# Changing a nanobody's interface with Cas2

The target is the CRISPR-associated endoribonuclease Cas2 from Nanoarchaeota.

Target sequence: MQYKINMYAIVVYDVNVSRQNQIREFLRKYLYHVQRSVFEGEISPSSLYYMKKILQSYIGETDSLIIYVLRDKSCLMDKIVLGEDKDLQIY

Starting nanobody, numbered sequentially: QVQLQESGGGLVQAGGSLRLSCKASGIIFSILIMTWYRQAPGKERELVALINPDGDTFTVDSVKGRFTISRDNVQNTVYLEMNNLKPEDTAVYYCNAYDGDRGVEYWGQGTQVTVSS

This is the structural model for those sequences.
Amino acid sequence: MQYKINMYAIVVYDVNVSRQNQIREFLRKYLYHVQRSVFEGEISPSSLYYMKKILQSYIGETDSLIIYVLRDKSCLMDKIVLGEDKDLQIY
Amino acid sequence: QVQLQESGGGLVQAGGSLRLSCKASGIIFSILIMTWYRQAPGKERELVALINPDGDTFTVDSVKGRFTISRDNVQNTVYLEMNNLKPEDTAVYYCNAYDGDRGVEYWGQGTQVTVSS
Repeated sequence: MQYKINMYAIVVYDVNVSRQNQIREFLRKYLYHVQRSVFEGEISPSSLYYMKKILQSYIGETDSLIIYVLRDKSCLMDKIVLGEDKDLQIY
Repeated sequence: QVQLQESGGGLVQAGGSLRLSCKASGIIFSILIMTWYRQAPGKERELVALINPDGDTFTVDSVKGRFTISRDNVQNTVYLEMNNLKPEDTAVYYCNAYDGDRGVEYWGQGTQVTVSS
């Protein structure tokens, strides 16, 4: 059975400072930058596969990167923001 | 029946060039993510380069600037152009296709690339 539903991904990472910019710039191509090390957004299954493969090649021995995948955006009942709601500025 | 057929491997001297090809049949090529992997003796298979349906490409740092992945949707073929080859590039190169609509991967049989000093 084929499924053509965009999924919703949340990427959270804790990586060596030497790799942070590379990962950040790459993730901006696919997802929205919502916190220093948090990205989220809608993504097709093909783009998720592509993104995952490239991220895996960036990750070093001490790094951690987690991708939470929701079936679709509607599974996110609410997004509650406390404090300032902003995109991170380009450094 | 889905088939991936690699070609273009061989023996080349260091500094030389090769172009690998992988022709896909039995599947809608234009929707595939195409990936080249390589496996050197005694090592794990590693990603080399990939290209998504939109034409965006990625190449690992160890071969960046020397290897270029491309695709021809008319010929149902993905290419890996390898320039300035080094002995450490010696490996069996595998073609991989991912069909995002079906959630399935396909693998070719591999083609040997040997770079002599």

All structures and outcomes here come from computational predictions of the interface, not from measurements.

## D101→M and E105→F

Q: In the binder's CDR3, D101 forms a salt bridge with target K4, and E105 hydrogen-bonds to target Y49. Does D101→M with E105→F tend to improve or spoil predicted binding?

A: It tends to spoil it, and no reliable binding position emerges. Neither hydrophobic replacement can reproduce those polar interactions, which may explain the loss.

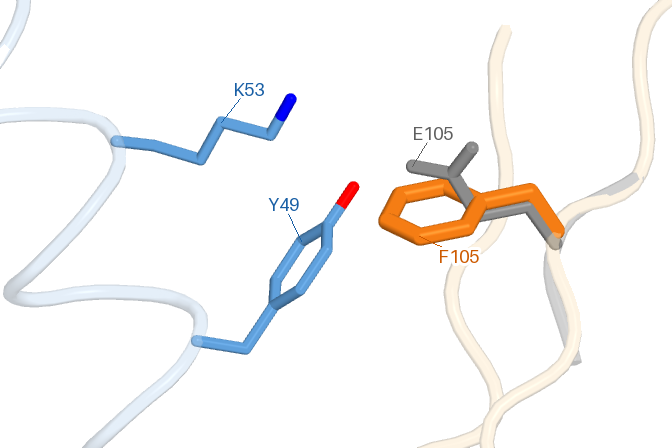
E105→F is overlaid on the earlier pose, with the old side chain gray, the new one orange, and target Y49 and K53 blue. The close-ups each come from a single predicted structure, whose polar contacts are dashed; some don't hold up in repeat predictions, and the text doesn't count them.

## L50→H and Y98→K

Q: Binder L50 rests against target Y50 and I54, and binder Y98 against target Y49. Say we introduce L50→H and Y98→K: gain, loss or no real change?

A: A predicted loss. The new contacts are uncertain, but more polar side chains probably suit these aromatic and aliphatic partners poorly.

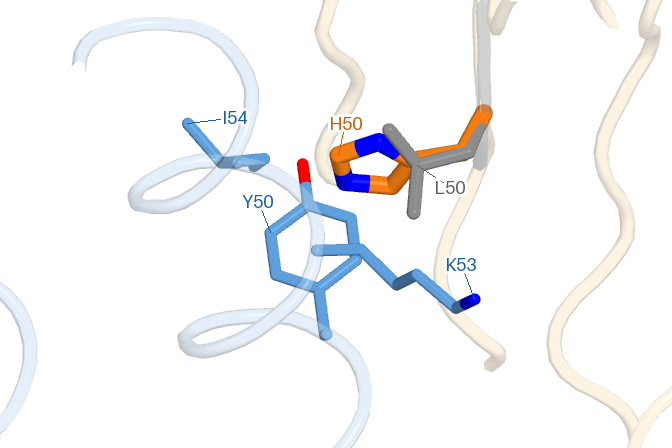
L50→H is overlaid on the earlier pose beside target Y50, K53 and I54.

## D56→A and R102→A

Q: Binder D56 grazes target Y50, while binder R102 has no lasting contact. Up, down or flat: where do D56→A and R102→A take predicted binding?

A: Down, with no dependable placement. Two charges disappear, but the sparse original contacts do not explain the result.

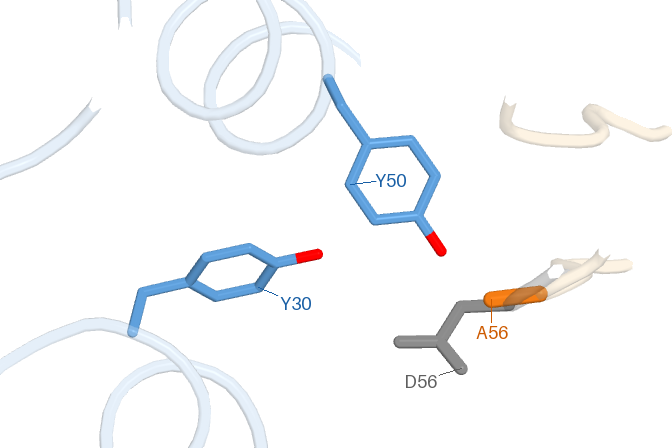
D56→A is shown with target Y30 and Y50.

## I31→Y and D101→F

Q: Binder I31, in CDR1, has no regular partner, and binder D101 pairs with target K4. Do I31→Y and D101→F favor binding or disfavor it?

A: They disfavor it in the prediction, leaving the complex poorly defined. Removing the charge opposite the lysine could matter, as could the added aromatic bulk.

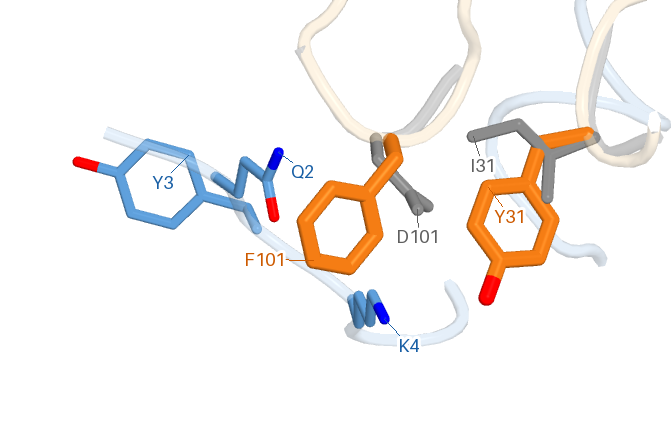
I31→Y and D101→F are overlaid on the earlier pose with target Q2, Y3 and K4.

## I33→V and D56→E

Q: Binder I33, in CDR1, touches target S46, Y49 and Y50, while binder D56, in CDR2, only brushes Y50. Are I33→V and D56→E likely to hurt the interaction?

A: No, they are predicted to help greatly, and this variant becomes the running best. V33 keeps target S46 and Y49. E56 forms a salt bridge with target K29, hydrogen-bonds to target Y30, and lies against target Y50 with a backbone hydrogen bond. Glutamate's extra methylene plausibly supplies the reach, though the smaller valine may also contribute.

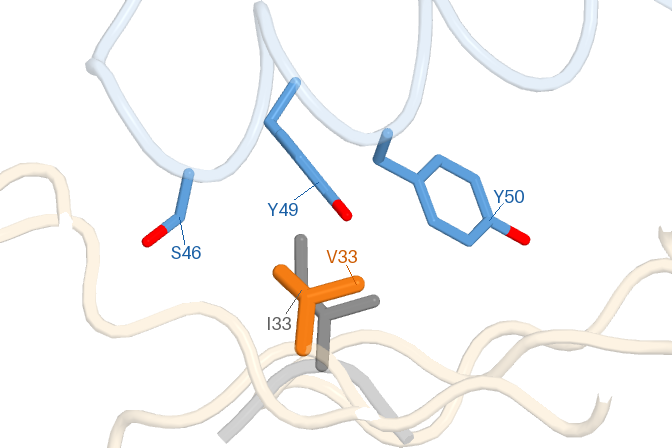
I33→V is shown with target S46, Y49 and Y50.

## I51→V and D54→E

Q: In the binder's CDR2, I51 hardly meets target Y50, and D54 has no steady partner. Does I51→V with D54→E tend to improve or spoil predicted binding?

A: It tends to improve it, so both changes join the running best. V51 still only grazes the tyrosine and E54 finds no partner, so their contacts leave the gain unexplained.

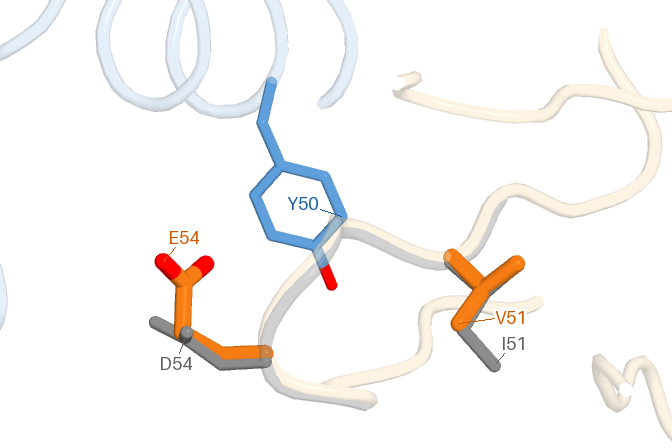
I51→V and D54→E are shown with target Y50.

## V33→A and P53→Q

Q: Binder V33 sits against target S46 and Y49, and binder P53 skims S46. Say we introduce V33→A and P53→Q: gain, loss or no real change?

A: A large predicted loss, with no trustworthy pose. Alanine may be too small to maintain the packing, and removing proline may loosen CDR2.

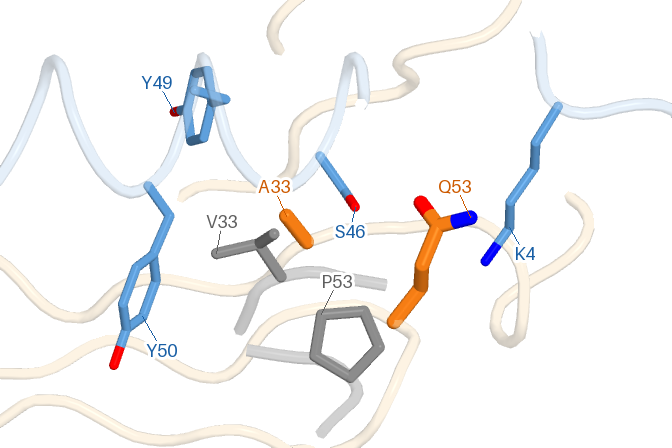
V33→A and P53→Q appear with target K4, S46, Y49 and Y50.

## L50→F and G100→L

Q: Binder L50 now leans on target Y50, and binder G100 lightly touches target P45 and S46. Up, down or flat: where do L50→F and G100→L take predicted binding?

A: Far down, and the binder cannot be placed reliably. Both changes add bulk near the target helix, so crowding is a possible cause.

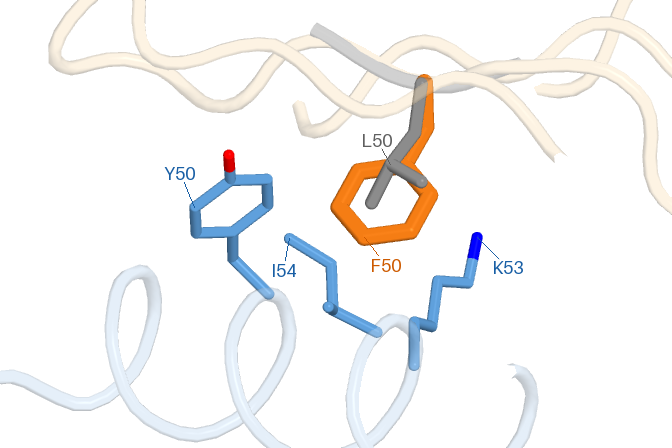
L50→F appears with target Y50, K53 and I54.

## N52→S and F58→P

Q: In the binder's CDR2, N52 contacts target Y50, and F58 covers target I54, S57 and Y58. Do N52→S and F58→P favor binding or disfavor it?

A: They strongly disfavor predicted binding, and the new contacts are unclear. Proline removes a broad aromatic surface and may distort the backbone, while serine has less reach than asparagine.

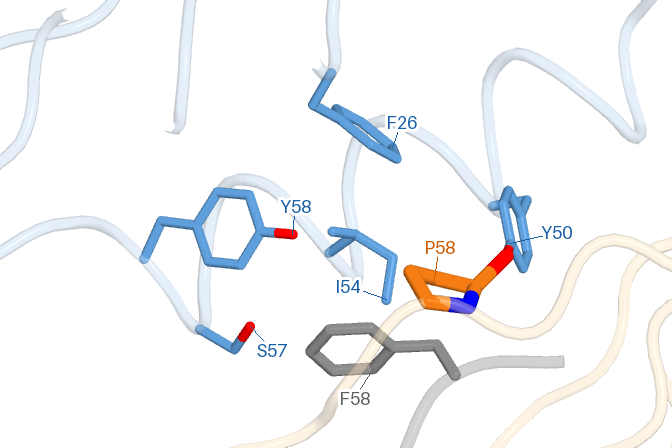
F58→P appears with target F26, Y50, I54, S57 and Y58.

## V33→Y and F58→L

Q: Binder V33 meets target S46 and Y49, and binder F58 spans target I54, S57 and Y58. Are V33→Y and F58→L likely to hurt?

A: Yes, predicted binding suffers badly, with no settled arrangement. Tyrosine may overfill valine's space, and leucine may cover the helix less well than a flat ring.

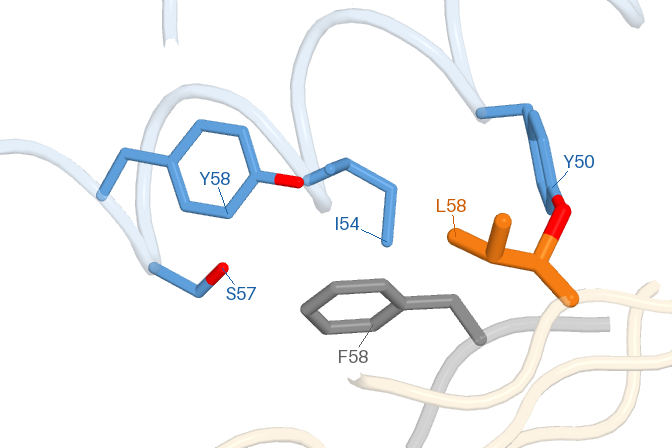
F58→L appears with target Y50, I54, S57 and Y58.

## Y98→F and G100→T

Q: In the binder's CDR3, Y98 lies against target Y49, and G100 brushes target P45 and S46. Does Y98→F with G100→T tend to improve or spoil predicted binding?

A: It spoils it considerably. F98 keeps target Y49, T100 meets target S46, and binder E105 gains a salt bridge with target K53. However, target Y49 loses its hydrogen bond with binder N96 and its packing with E105, which may outweigh those additions.

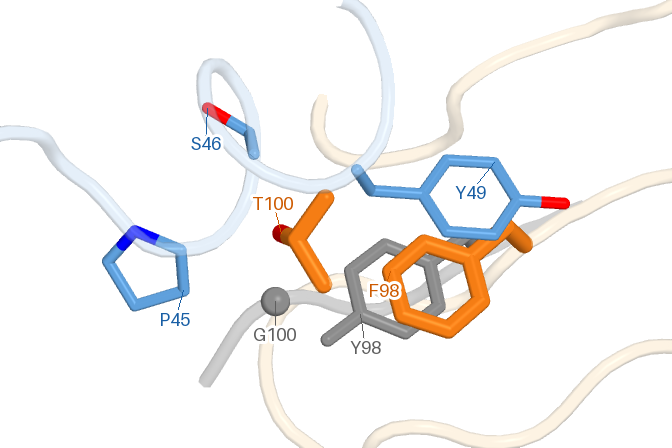
Y98→F and G100→T appear with target P45, S46 and Y49.

## E56→F and T57→I

Q: Binder E56 hydrogen-bonds to target Y30, and both it and binder T57 make backbone hydrogen bonds with target Y50. Say we introduce E56→F and T57→I: gain, loss or no real change?

A: A large predicted loss, without a convincing pose. Phenylalanine cannot replace glutamate's side-chain hydrogen bond, and the two hydrophobic residues might also shift the backbone.

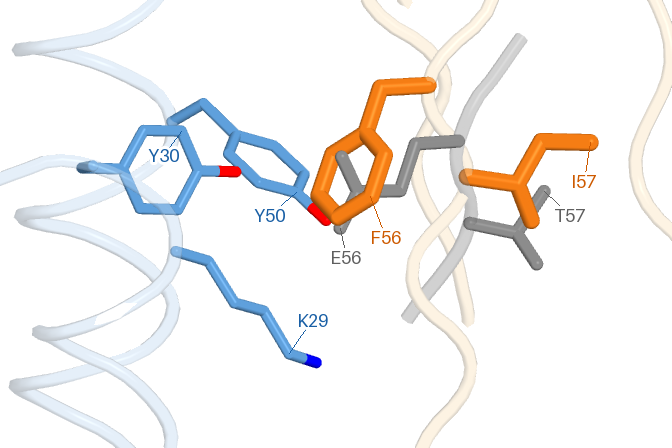
E56→F and T57→I appear with target K29, Y30 and Y50.

## L50→T and P53→A

Q: Binder L50 contacts target Y50, and binder P53 grazes target S46. Up, down or flat: where do L50→T and P53→A take predicted binding?

A: Down. T50 still meets target Y50, while A53 has no stable contact. Binder V33 picks up target Y50 and binder D101 regains its starting salt bridge with target K4, but binder T57 loses its backbone hydrogen bond to Y50. A smaller hydrophobic surface or a looser CDR2 could be responsible.

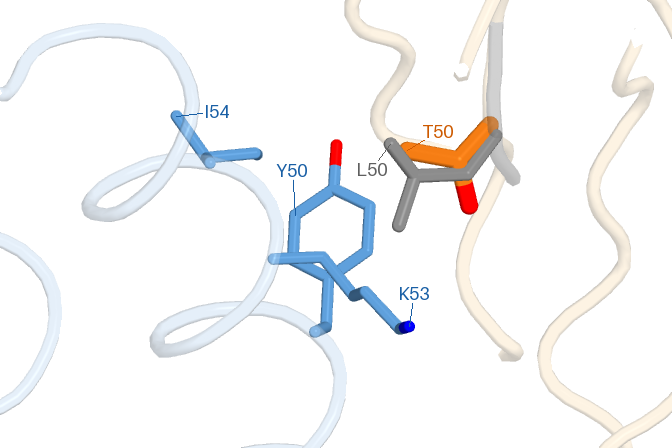
L50→T is shown with target Y50, K53 and I54.

## V33→L and E56→L

Q: Binder V33 touches target S46 and Y49, and binder E56 hydrogen-bonds with target Y30 and Y50. Do V33→L and E56→L favor binding or disfavor it?

A: They strongly disfavor predicted binding, leaving the placement uncertain. Leucine may be too bulky at position 33, and it lacks a polar tip at 56.

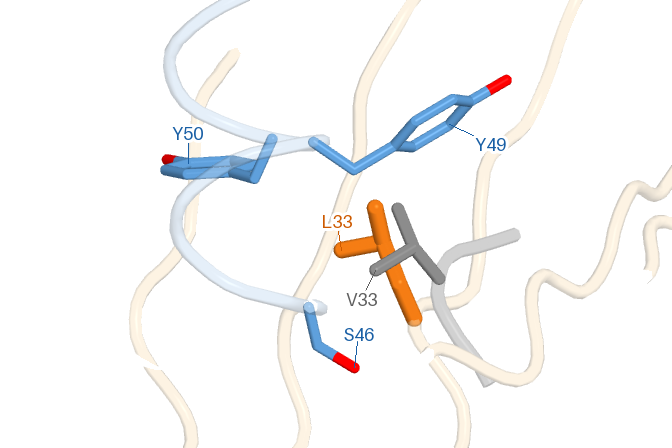
V33→L is shown with target S46, Y49 and Y50.

## E56→M and Y98→L

Q: Binder E56 bonds with target Y30 and Y50, while binder Y98 rests on target Y49. Are E56→M and Y98→L likely to hurt?

A: Yes, the predicted harm is large, and no clear binding mode emerges. Methionine offers length without a carboxylate, and leucine gives up an aromatic ring. Either could matter.

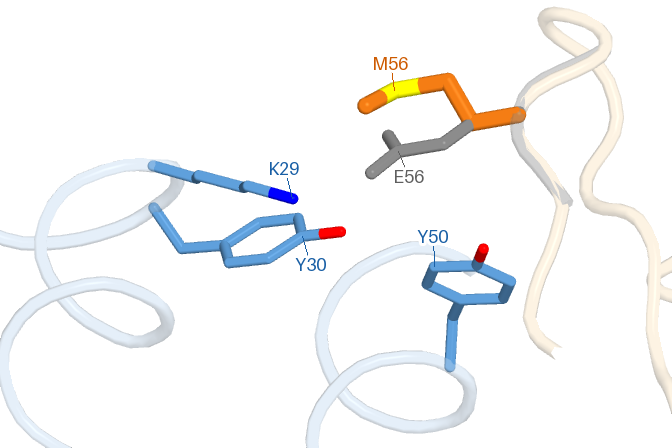
E56→M is overlaid on the earlier pose beside target K29, Y30 and Y50.

## V33→P and P53→I

Q: Binder V33 contacts target S46 and Y49, and binder P53 just reaches S46. Does V33→P with P53→I tend to improve or spoil predicted binding?

A: It spoils it severely, and the contacts cannot be assigned. Adding proline to CDR1 while removing it from CDR2 may reshape both loops.

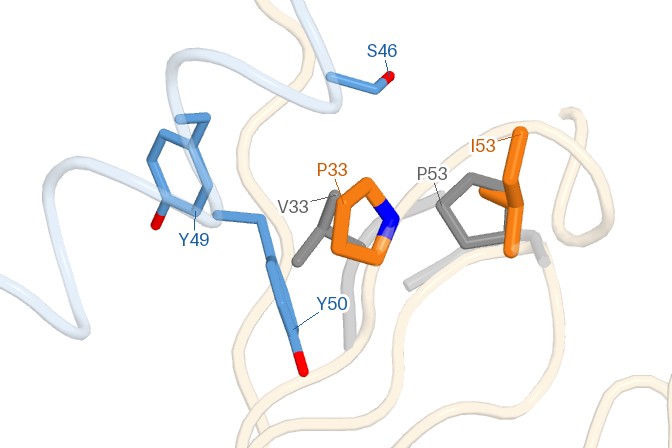
V33→P and P53→I are overlaid on the earlier pose with target S46, Y49 and Y50.

## I31→A and E105→Y

Q: Binder I31 now skims target S46, and binder E105 lies against target Y49 and hydrogen-bonds to it. Say we introduce I31→A and E105→Y: gain, loss or no real change?

A: A large predicted loss, with the pose in doubt. A bulky ring may fail to reproduce glutamate's bond, though trimming position 31 could also contribute.

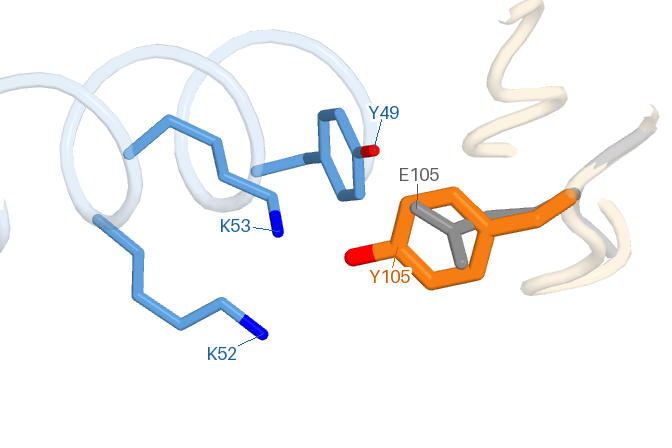
E105→Y is overlaid on the earlier pose beside target Y49, K52 and K53.

## L50→I and T57→P

Q: Binder L50 touches target Y50, with which binder T57 makes a backbone hydrogen bond. Up, down or flat: where do L50→I and T57→P take predicted binding?

A: Up, making this the running best. I50 contacts target Y50, K53 and I54, while P57 loses the bond and only grazes Y50. Isoleucine's different branching may fit the helix better, and proline may steady CDR2, but their effects cannot be separated.

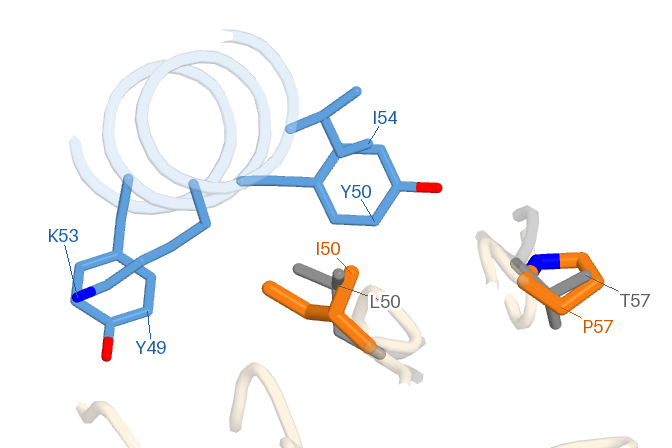
L50→I and T57→P appear with target Y49, Y50, K53 and I54.

## I31→K and N52→F

Q: Binder I31 brushes target S46, and binder N52 sits against target Y50. Do I31→K and N52→F favor binding or disfavor it?

A: They strongly disfavor predicted binding, and the modelled complex is unreliable. Phenylalanine may crowd the tyrosine, while the added charge's role is unclear.

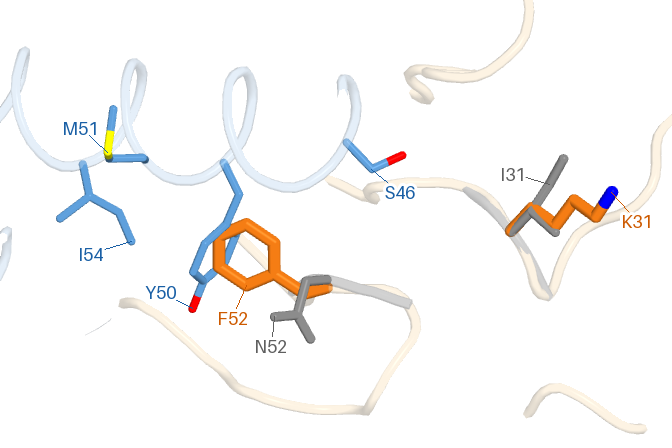
I31→K and N52→F are overlaid on the earlier pose with target S46, Y50, M51 and I54.

## What Cas2 wants from a binder

The overall best design carries I33→V, L50→I, I51→V, D54→E, D56→E and T57→P. Its predicted binding is far better than the starting nanobody's, with moderate confidence in the interface.

Final sequence: QVQLQESGGGLVQAGGSLRLSCKASGIIFSILVMTWYRQAPGKERELVAIVNPEGEPFTVDSVKGRFTISRDNVQNTVYLEMNNLKPEDTAVYYCNAYDGDRGVEYWGQGTQVTVSS

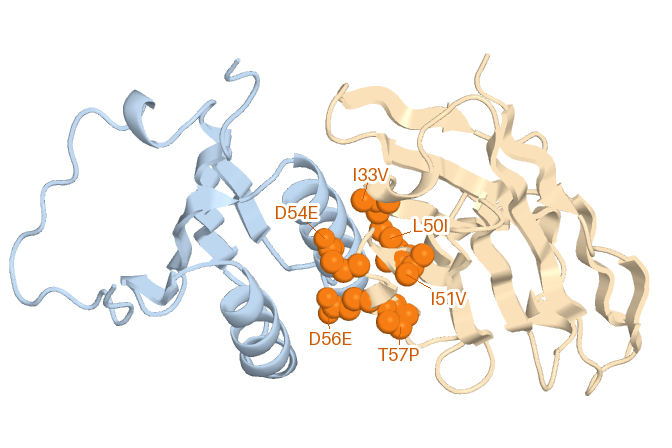
The final complex shows the target in pale blue, the binder in pale orange and the changed side chains as orange spheres.

The predictions favor covering the target's helical face from S46 to Y58. Around target Y49, that means a compact hydrophobic binder V33, aromatic Y98 and hydrogen-bonding E105. Along target Y50 to Y58, it means branched I50, modestly sized N52 and aromatic F58, with the binder's framework Y37 hydrogen-bonding to target K53.

They also favor glutamate at binder position 56. It retains packing and a backbone hydrogen bond with target Y50, although its links to target K29 and Y30 do not persist in the final model.

Because the changes come in pairs, lessons about single positions remain inferences. On the binder, the predictions discourage shrinking or enlarging V33, placing hydrophobic or aromatic residues at 56 or 105, removing the rings at 58 or 98, and replacing P53. Preserving the fit around target Y49 and Y50 appears more valuable than adding salt bridges elsewhere.